The target is a DUF4442 domain-containing protein from Bacillota.

Target sequence: MNIYEEKKYNFVHNCKIPYLNAAGVIPEIIEKGHVRFVLPVKDRHMNHVGIVYAGSFFVFAESAGASLIFAAYAEKKNYTPIISNVSIDYLKPAKTDLIIDMTMTAEEAAEKIAPIDERGKGRYPLDVPVYDAEGTHVATAHITYYLFADAPRL

Starting binder: GIPRKKVEEMFDKLFQAAREAADDDDDDEDNIMSVLYAYQQFIKLVGGQKTLDDDEAAKLKELATYYAGDEGLSASVRALFQQLAELLSQ

Co-folded model of the target and the binder:
């Protein structure tokens, strides 16, 4: 099993974060520089009026963004991410499954990681657009990851 | 072994110093994020144990020494990481 298929398998079957596991986020694609994630929306994801609860967007978007960082760099280095900040623009009510589909070219990935490689650590912002099943752009999560490249891992 | 409680007390000081450094420079996440990373590594290393054995202490000391030498961090945070490294050398 290659590192991308292993990541996809472990995301579903060996999730270390119980809250994320309970959300039921599905990594349909994890491959070099590309992720496609689906949240199959169920009652547990809804608010009291029957639209997707704001917290479901947070859990969905941050897990997909972290997986894109893996997809971009896994063949180079294991960068440890910790989230330092998140904001979310809720653009339209969502009533269906949610979808994130993101790519990062080798050139984009190299540009974004260069200051982190230079300093051994640093900010890594991502904008994560979220779509409903009809293709409508329903939210954008602005996530600042902080990556550690050189610190000893225990 | 080194008491977990002594290491936790050092991390309490580290978090306080990192918060104070952030107040002086609103854009300086390096201190707080580095302390948070080190704390997460410490928790992962020791789990629910009440003491660190020699191997665990040596591993955490390597991380503390790394940050004690990190000129991107504030002087107060670096000094506390140095004190943590010294604690872990006992």
């Amino acid at each position: 099993m290659n590192i991308y298929e292993e990541k996809k398998y472990n995301f579903v079957h060996n999730c270390k974060i119980p809250y994320l596991n309970a959300a039921g986020v599905i990594p349909e694609i994890i491959e070099k520089g590309h992720v496609r994630f689906v949240l199959p929306v169920k009652d547990r994801h809804m608010n009291h009026v029957g639209i997707v609860y704001a917290g479901s967007f947070f859990v969905f978007a941050e897990s997909a963004g972290a997986s894109l960082i893996f997809a971009a760099y896994a063949e180079k280095k294991n960068y440890t991410p910790i989230i330092s900040n998140v904001s979310i623009d809720y653009l339209k009510p969502a009533k269906t499954d949610l979808i994130i589909d993101m790519t990062m070219t080798a050139e984009e990935a190299a540009e974004k990681i260069a200051p982190i490689d230079e300093r051994g650590k640093g900010r890594y912002p991502l904008d994560v657009p979220v779509y409903d099943a009809e293709g409508t752009h329903v939210a954008t999560a602005h996530i600042t990851y902080y990556l550690f490249a050189d610190a000893p891992r225990l | 072994g080194i008491p977990r409680k002594k290491v936790e007390e050092m991390f309490d000081k580290l978090f306080q110093a990192a918060r104070e450094a952030a107040d002086d420079d609103d854009d300086d996440e390096d201190n707080i994020m580095s302390v948070l990373y080190a704390y997460q590594q410490f928790i992962k290393l020791v789990g629910g144990q009440k003491t660190l054995d020699d191997d665990e202490a040596a591993k955490l000391k390597e991380l503390a020494t790394y940050y004690a030498g990190d000129e991107g961090l504030s002087a107060s945070v670096r000094a506390l990481f140095q004190q943590l490294a010294e604690l872990l050398s006992q």

All structures and outcomes described here were computed, and none was measured.

## Mutant 1

E29T, D30Y and Y66H changed the binder's second and third helices. Glu29 had bonded to target Ser84 and Arg123, Asp30 to target Arg119 and Tyr146, and Tyr66 had lain along the target's tail at Asp150 to Pro152. The mutant ranked far lower than the start, with no reliable placement on the target. Losing both acids beside a basic patch may have contributed, but the replacements cannot be separated.

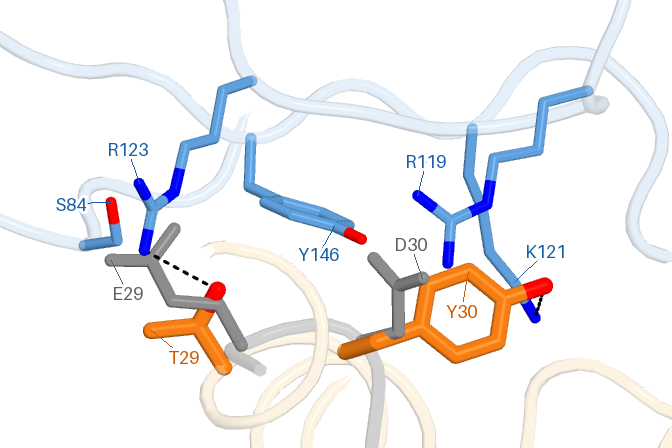
D30Y and E29T near target Arg119, Arg123 and Tyr146, with old side chains gray, new ones orange and target residues blue. Here and below, any dashes link polar atoms that lie close in one sampled model; the text follows the consensus of the predictions, so the two can differ.

## Mutant 2

M33L and L63Q replaced Met33, which covered target Ile82, Ser84 and Tyr146, and Leu63, which rested on target Pro152 and Leu154. The modelled interaction got much weaker. Leu33 kept the same partners, but Gln63 lost Pro152, and binder Tyr37 lost its hydrogen bonds to the tail's backbone, suggesting a disturbed seat for the tail.

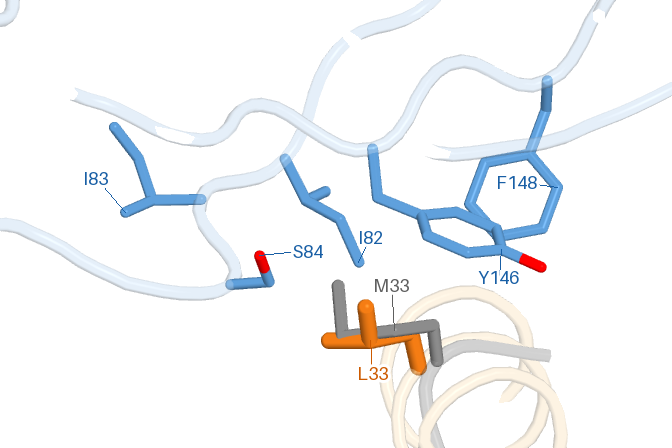
M33L beside target Ile82, Ser84 and Tyr146.

## Mutant 3

L60H put histidine into the third helix, where leucine had met the target's last residue, Leu154. This came out far behind in the prediction, without a trustworthy docked position. A polar ring probably suits this greasy spot poorly.

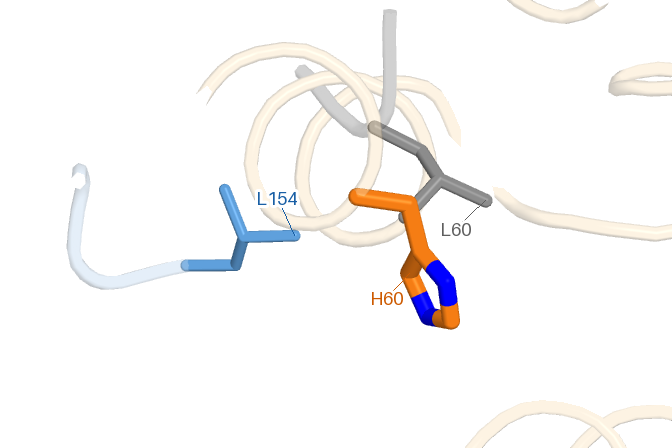
L60H near target Leu154, with the mutant overlaid on the earlier design's pose.

## Mutant 4

L63M exchanged the leucine against target Pro152 and Leu154 for another hydrophobic residue. It ranked lower. As with glutamine, the Pro152 contact disappeared, along with binder Tyr37's hydrogen bonds and binder Leu60's hold on target Leu154. Leucine's branched shape therefore seemed to matter beyond its hydrophobicity.

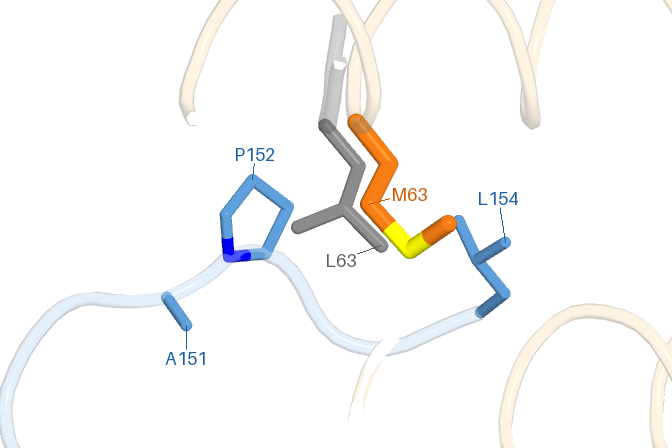
L63M beside target Pro152 and Leu154.

## Mutant 5

D28W and D30W replaced loop residue Asp28, which grazed target Arg123, and Asp30, the partner of target Arg119 and Tyr146. The mutant was predicted to bind worse. Trp28 reached target Ser84, and Trp30 leaned on target Arg119 and Lys121 without aspartate's polar bonds. Binder Asp27 took over the salt bridge to Arg119, but some packing against the tail was lost, so the bulky rings may have shifted the fit.

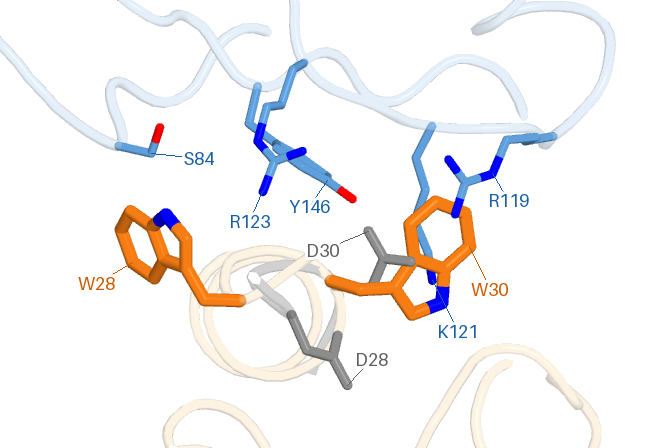
D30W and D28W among target Ser84, Arg119, Lys121 and Tyr146.

## Mutant 6

Y67F removed the hydroxyl from a third-helix tyrosine that only brushed target Phe148 and Ala151. It ranked higher and became the best design so far. Phe67 settled against Phe148, probably because a ring without a polar tip fitted more comfortably beside that nonpolar side chain.

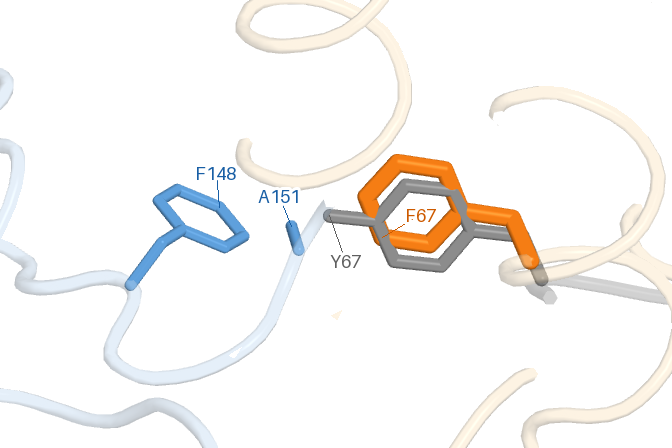
Y67F near target Phe148 and Ala151.

## Mutant 7

L36F and F67L were made on the Phe67 design, where Leu36 just skimmed target Ile82 and Phe67 met target Phe148. The modelled interaction weakened. Phe36 made no firmer contact, while Leu67 had no lasting partner. Leucine was plausibly too short to reach Phe148, although L36F may share the blame.

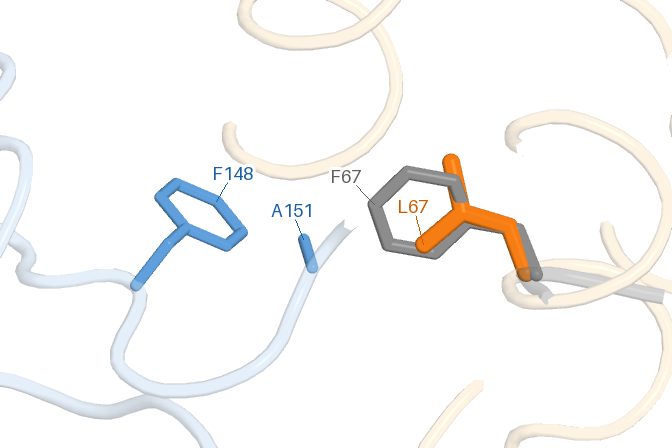
F67L near target Phe148 and Ala151.

## Mutant 8

E29A, M33W and K59R came together. Glu29 had engaged target Ser84, Arg123 and Tyr146, Met33 had covered target Ile82, Ser84 and Tyr146, and Lys59 had grazed target Leu154. The combination ranked far below the best design so far. Ala29 lost its partners, Trp33 kept methionine's, and Arg59 lay against Leu154. A gap at 29 or crowding at 33 could each account for the drop.

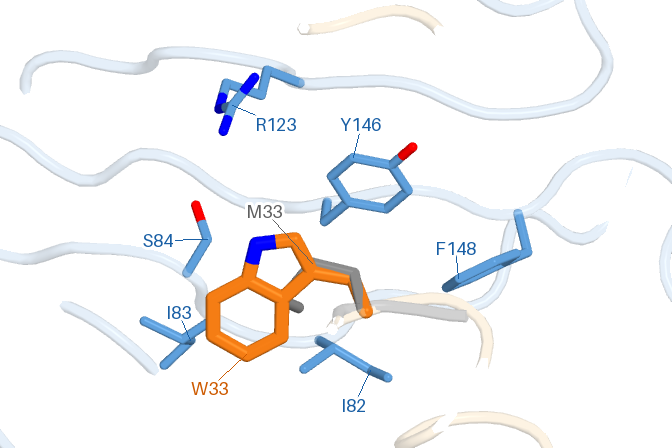
M33W beside target Ile82, Ser84 and Tyr146.

## Mutant 9

E29I and L36R replaced the glutamate bonded to target Ser84 and Arg123 and the leucine at the edge of target Ile82. The pair came out ahead in the prediction and was carried forward with Phe67. Ile29 gave up the polar bonds but still lay against target Arg123 and Tyr146, while Arg36 hydrogen-bonded to the backbone of target Ile83. Arginine's reach to that strand may have helped, though neither replacement was tested alone.

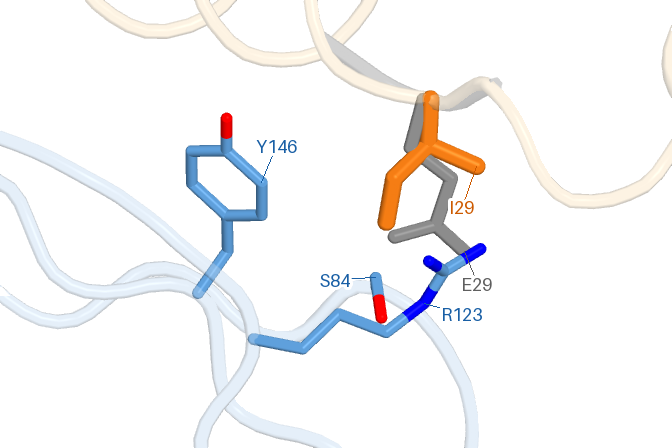
E29I near target Ser84, Arg123 and Tyr146.

## Mutant 10

A17Q changed a first-helix residue with no regular target contact, and Q40M a second-helix glutamine that brushed target Ile82. The ranking was essentially unchanged, so neither was kept. Gln17 stayed out of the interface, and Met40 rested on Ile82 to no evident benefit.

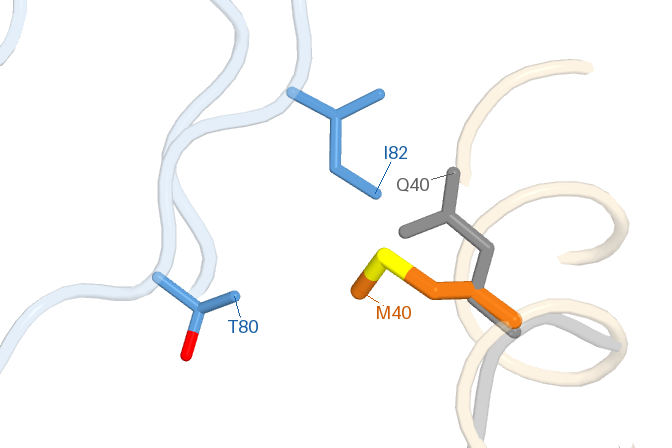
Q40M near target Thr80 and Ile82.

## Mutant 11

D27W, K44V and Y66E were next. Asp27's backbone had hydrogen-bonded to target Arg123, Lys44 had bonded to the backbone of target Leu154, and Tyr66 had spanned target Asp150 to Pro152. Predicted binding was far worse. Trp27 only grazed Arg123, Val44 lost contact, and Glu66 retained just Pro152. Binder Tyr37, Gln41 and Leu60 also lost interactions with the tail, suggesting that its supports depend on one another.

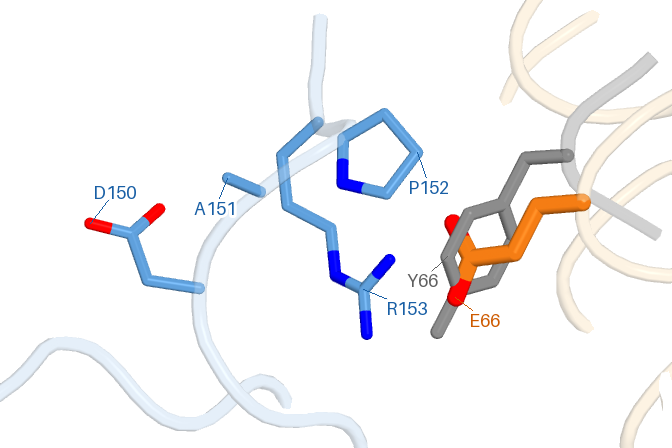
Y66E alongside target Asp150, Ala151 and Pro152.

## Mutant 12

Q40M alone replaced the glutamine bordering target Ile82. It ranked level with the best design so far and was left behind. Methionine again lay against Ile82, so extra hydrophobic contact here apparently added little.

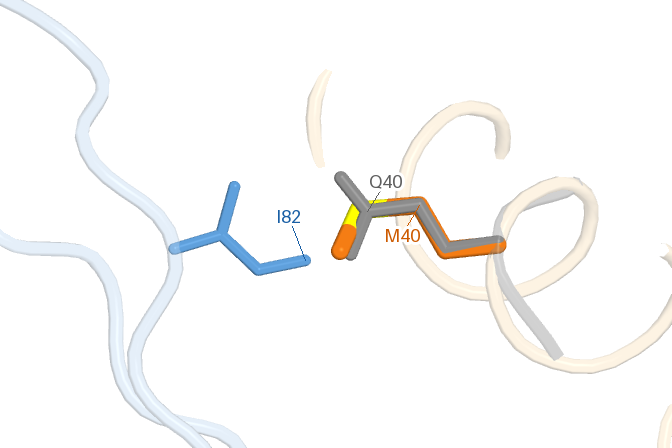
Q40M beside target Ile82.

## Mutant 13

D55S, in the third helix, and G72S, in the following loop, altered residues without persistent target contacts. The modelled interaction stayed about the same, and the pair was not adopted. Ser55 found no partner, while Ser72 hydrogen-bonded to target Lys121.

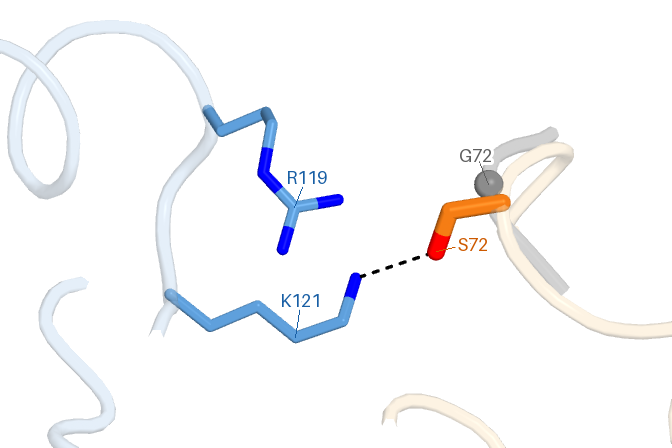
G72S near target Arg119 and Lys121.

## Mutant 14

G72S was then made alone, at the glycine that had no steady partner. It came out about even in the prediction and was not retained. The bond to target Lys121 reappeared, perhaps worth little because water competes for such groups.

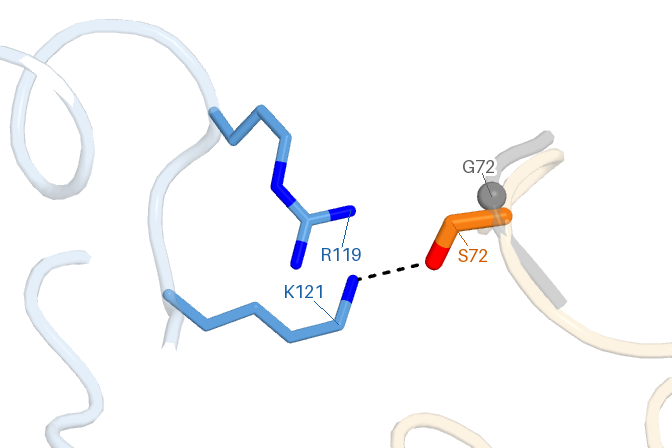
G72S with target Arg119 and Lys121.

## Mutant 15

D26P, L45G and G72S all fell in loops. Only Leu45 had been in steady contact, against target Leu154. The mutant ranked higher, and all three replacements entered the best design so far.

Pro26 stayed clear of the target, Gly45 scarcely met Leu154, and Ser72 bonded to target Lys121. Binder Lys44 lost its bond to Leu154, while binder Gln40, Gln41 and Lys59 gained packing against target Ile82, Arg153 and Leu154, respectively. Since G72S alone was neutral, the gain probably needed at least one of the others. Proline may have stiffened its loop, or glycine may have let the tail resettle.

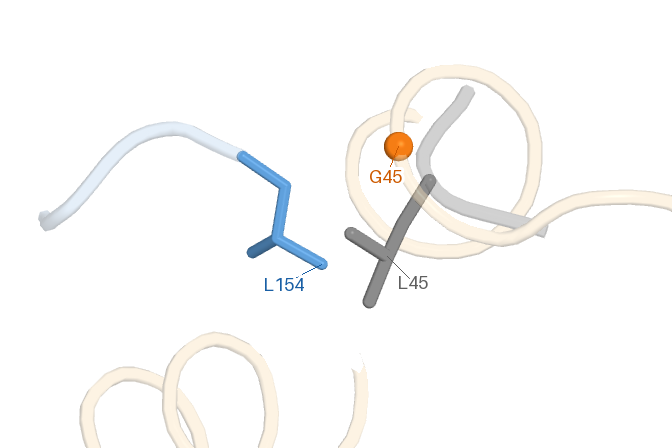
L45G near target Leu154.

## Mutant 16

L73M replaced a loop leucine that lightly touched target Lys121. The ranking hardly moved, and leucine stayed. Met73 was equally peripheral, and a new hydrogen bond from binder Ser34 to that lysine brought no apparent advantage.

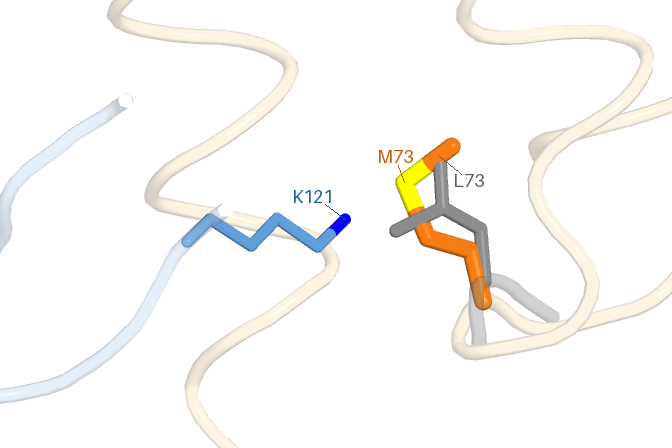
L73M near target Lys121.

## Mutant 17

D30A and D70Q removed the acids that formed salt bridges with target Arg119 and Lys121, respectively. The mutant was predicted to bind worse. Ala30 merely skimmed target Lys121 and Tyr146, and Gln70 kept an uncharged hydrogen bond to Lys121. This basic patch likely favors negative charge, consistent with every mutant lacking Asp30 ranking lower, though each carried other replacements.

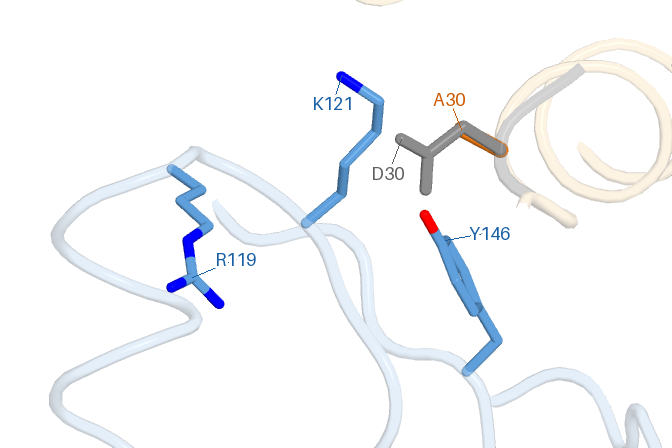
D30A near target Arg119, Lys121 and Tyr146.

## Mutant 18

I29D and E62Y replaced the isoleucine against target Arg123 and Tyr146 and the glutamate against target Pro152. The modelled interaction was little changed, and neither was kept. Asp29 preserved the packing and restored a salt bridge to Arg123, while Tyr62 still met Pro152. Unless the replacements offset each other, charge at 29 seemed optional.

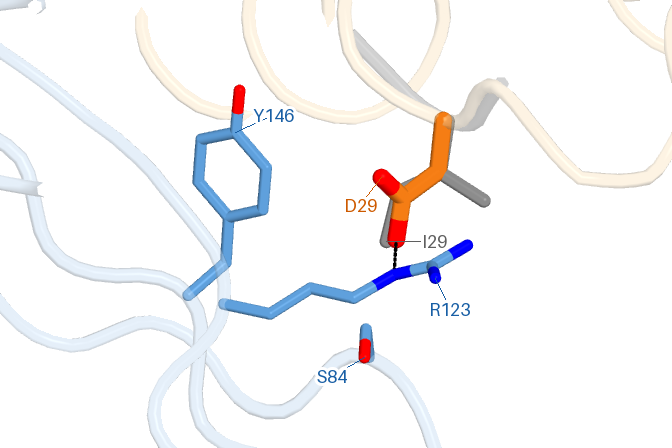
I29D near target Ser84, Arg123 and Tyr146.

## The final design

Mutant 15 was the best overall, carrying D26P, E29I, L36R, L45G, Y67F and G72S. It ranked far above the start, with a confidently predicted interface.

Final binder: GIPRKKVEEMFDKLFQAAREAADDDPDDIDNIMSVRYAYQQFIKGVGGQKTLDDDEAAKLKELATYFAGDESLSASVRALFQQLAELLSQ

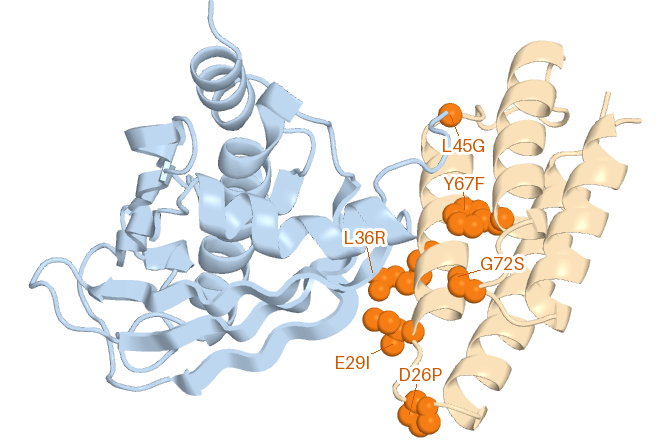
The final complex, with the target pale blue, the binder pale orange and side chains that differ from the start as orange spheres.

## What this target wants

The predictions favor a binder that cradles the target's tail while covering its neighboring strands. For the tail, they favor leucines at binder positions 60 and 63, Tyr66 alongside, and Tyr37 and Gln41 bonding to its backbone. Histidine at 60 and even methionine at 63 are best avoided.

On the strands, phenylalanine at binder position 67 was preferred to tyrosine beside target Phe148. Evidence from combined replacements also supports keeping binder Met33 over target Ile82 and Tyr146, Arg36 reaching the backbone of target Ile83, and Asp30 and Asp70 facing target Arg119 and Lys121. Binder position 29 accommodated isoleucine, aspartate or glutamate against target Arg123, whereas alanine and threonine appeared only in mutants that ranked far lower.

Added contacts at binder positions 40 and 72 gave no predicted gain by themselves, while mutants that disrupted binder Tyr37's bonds to the tail consistently fell behind.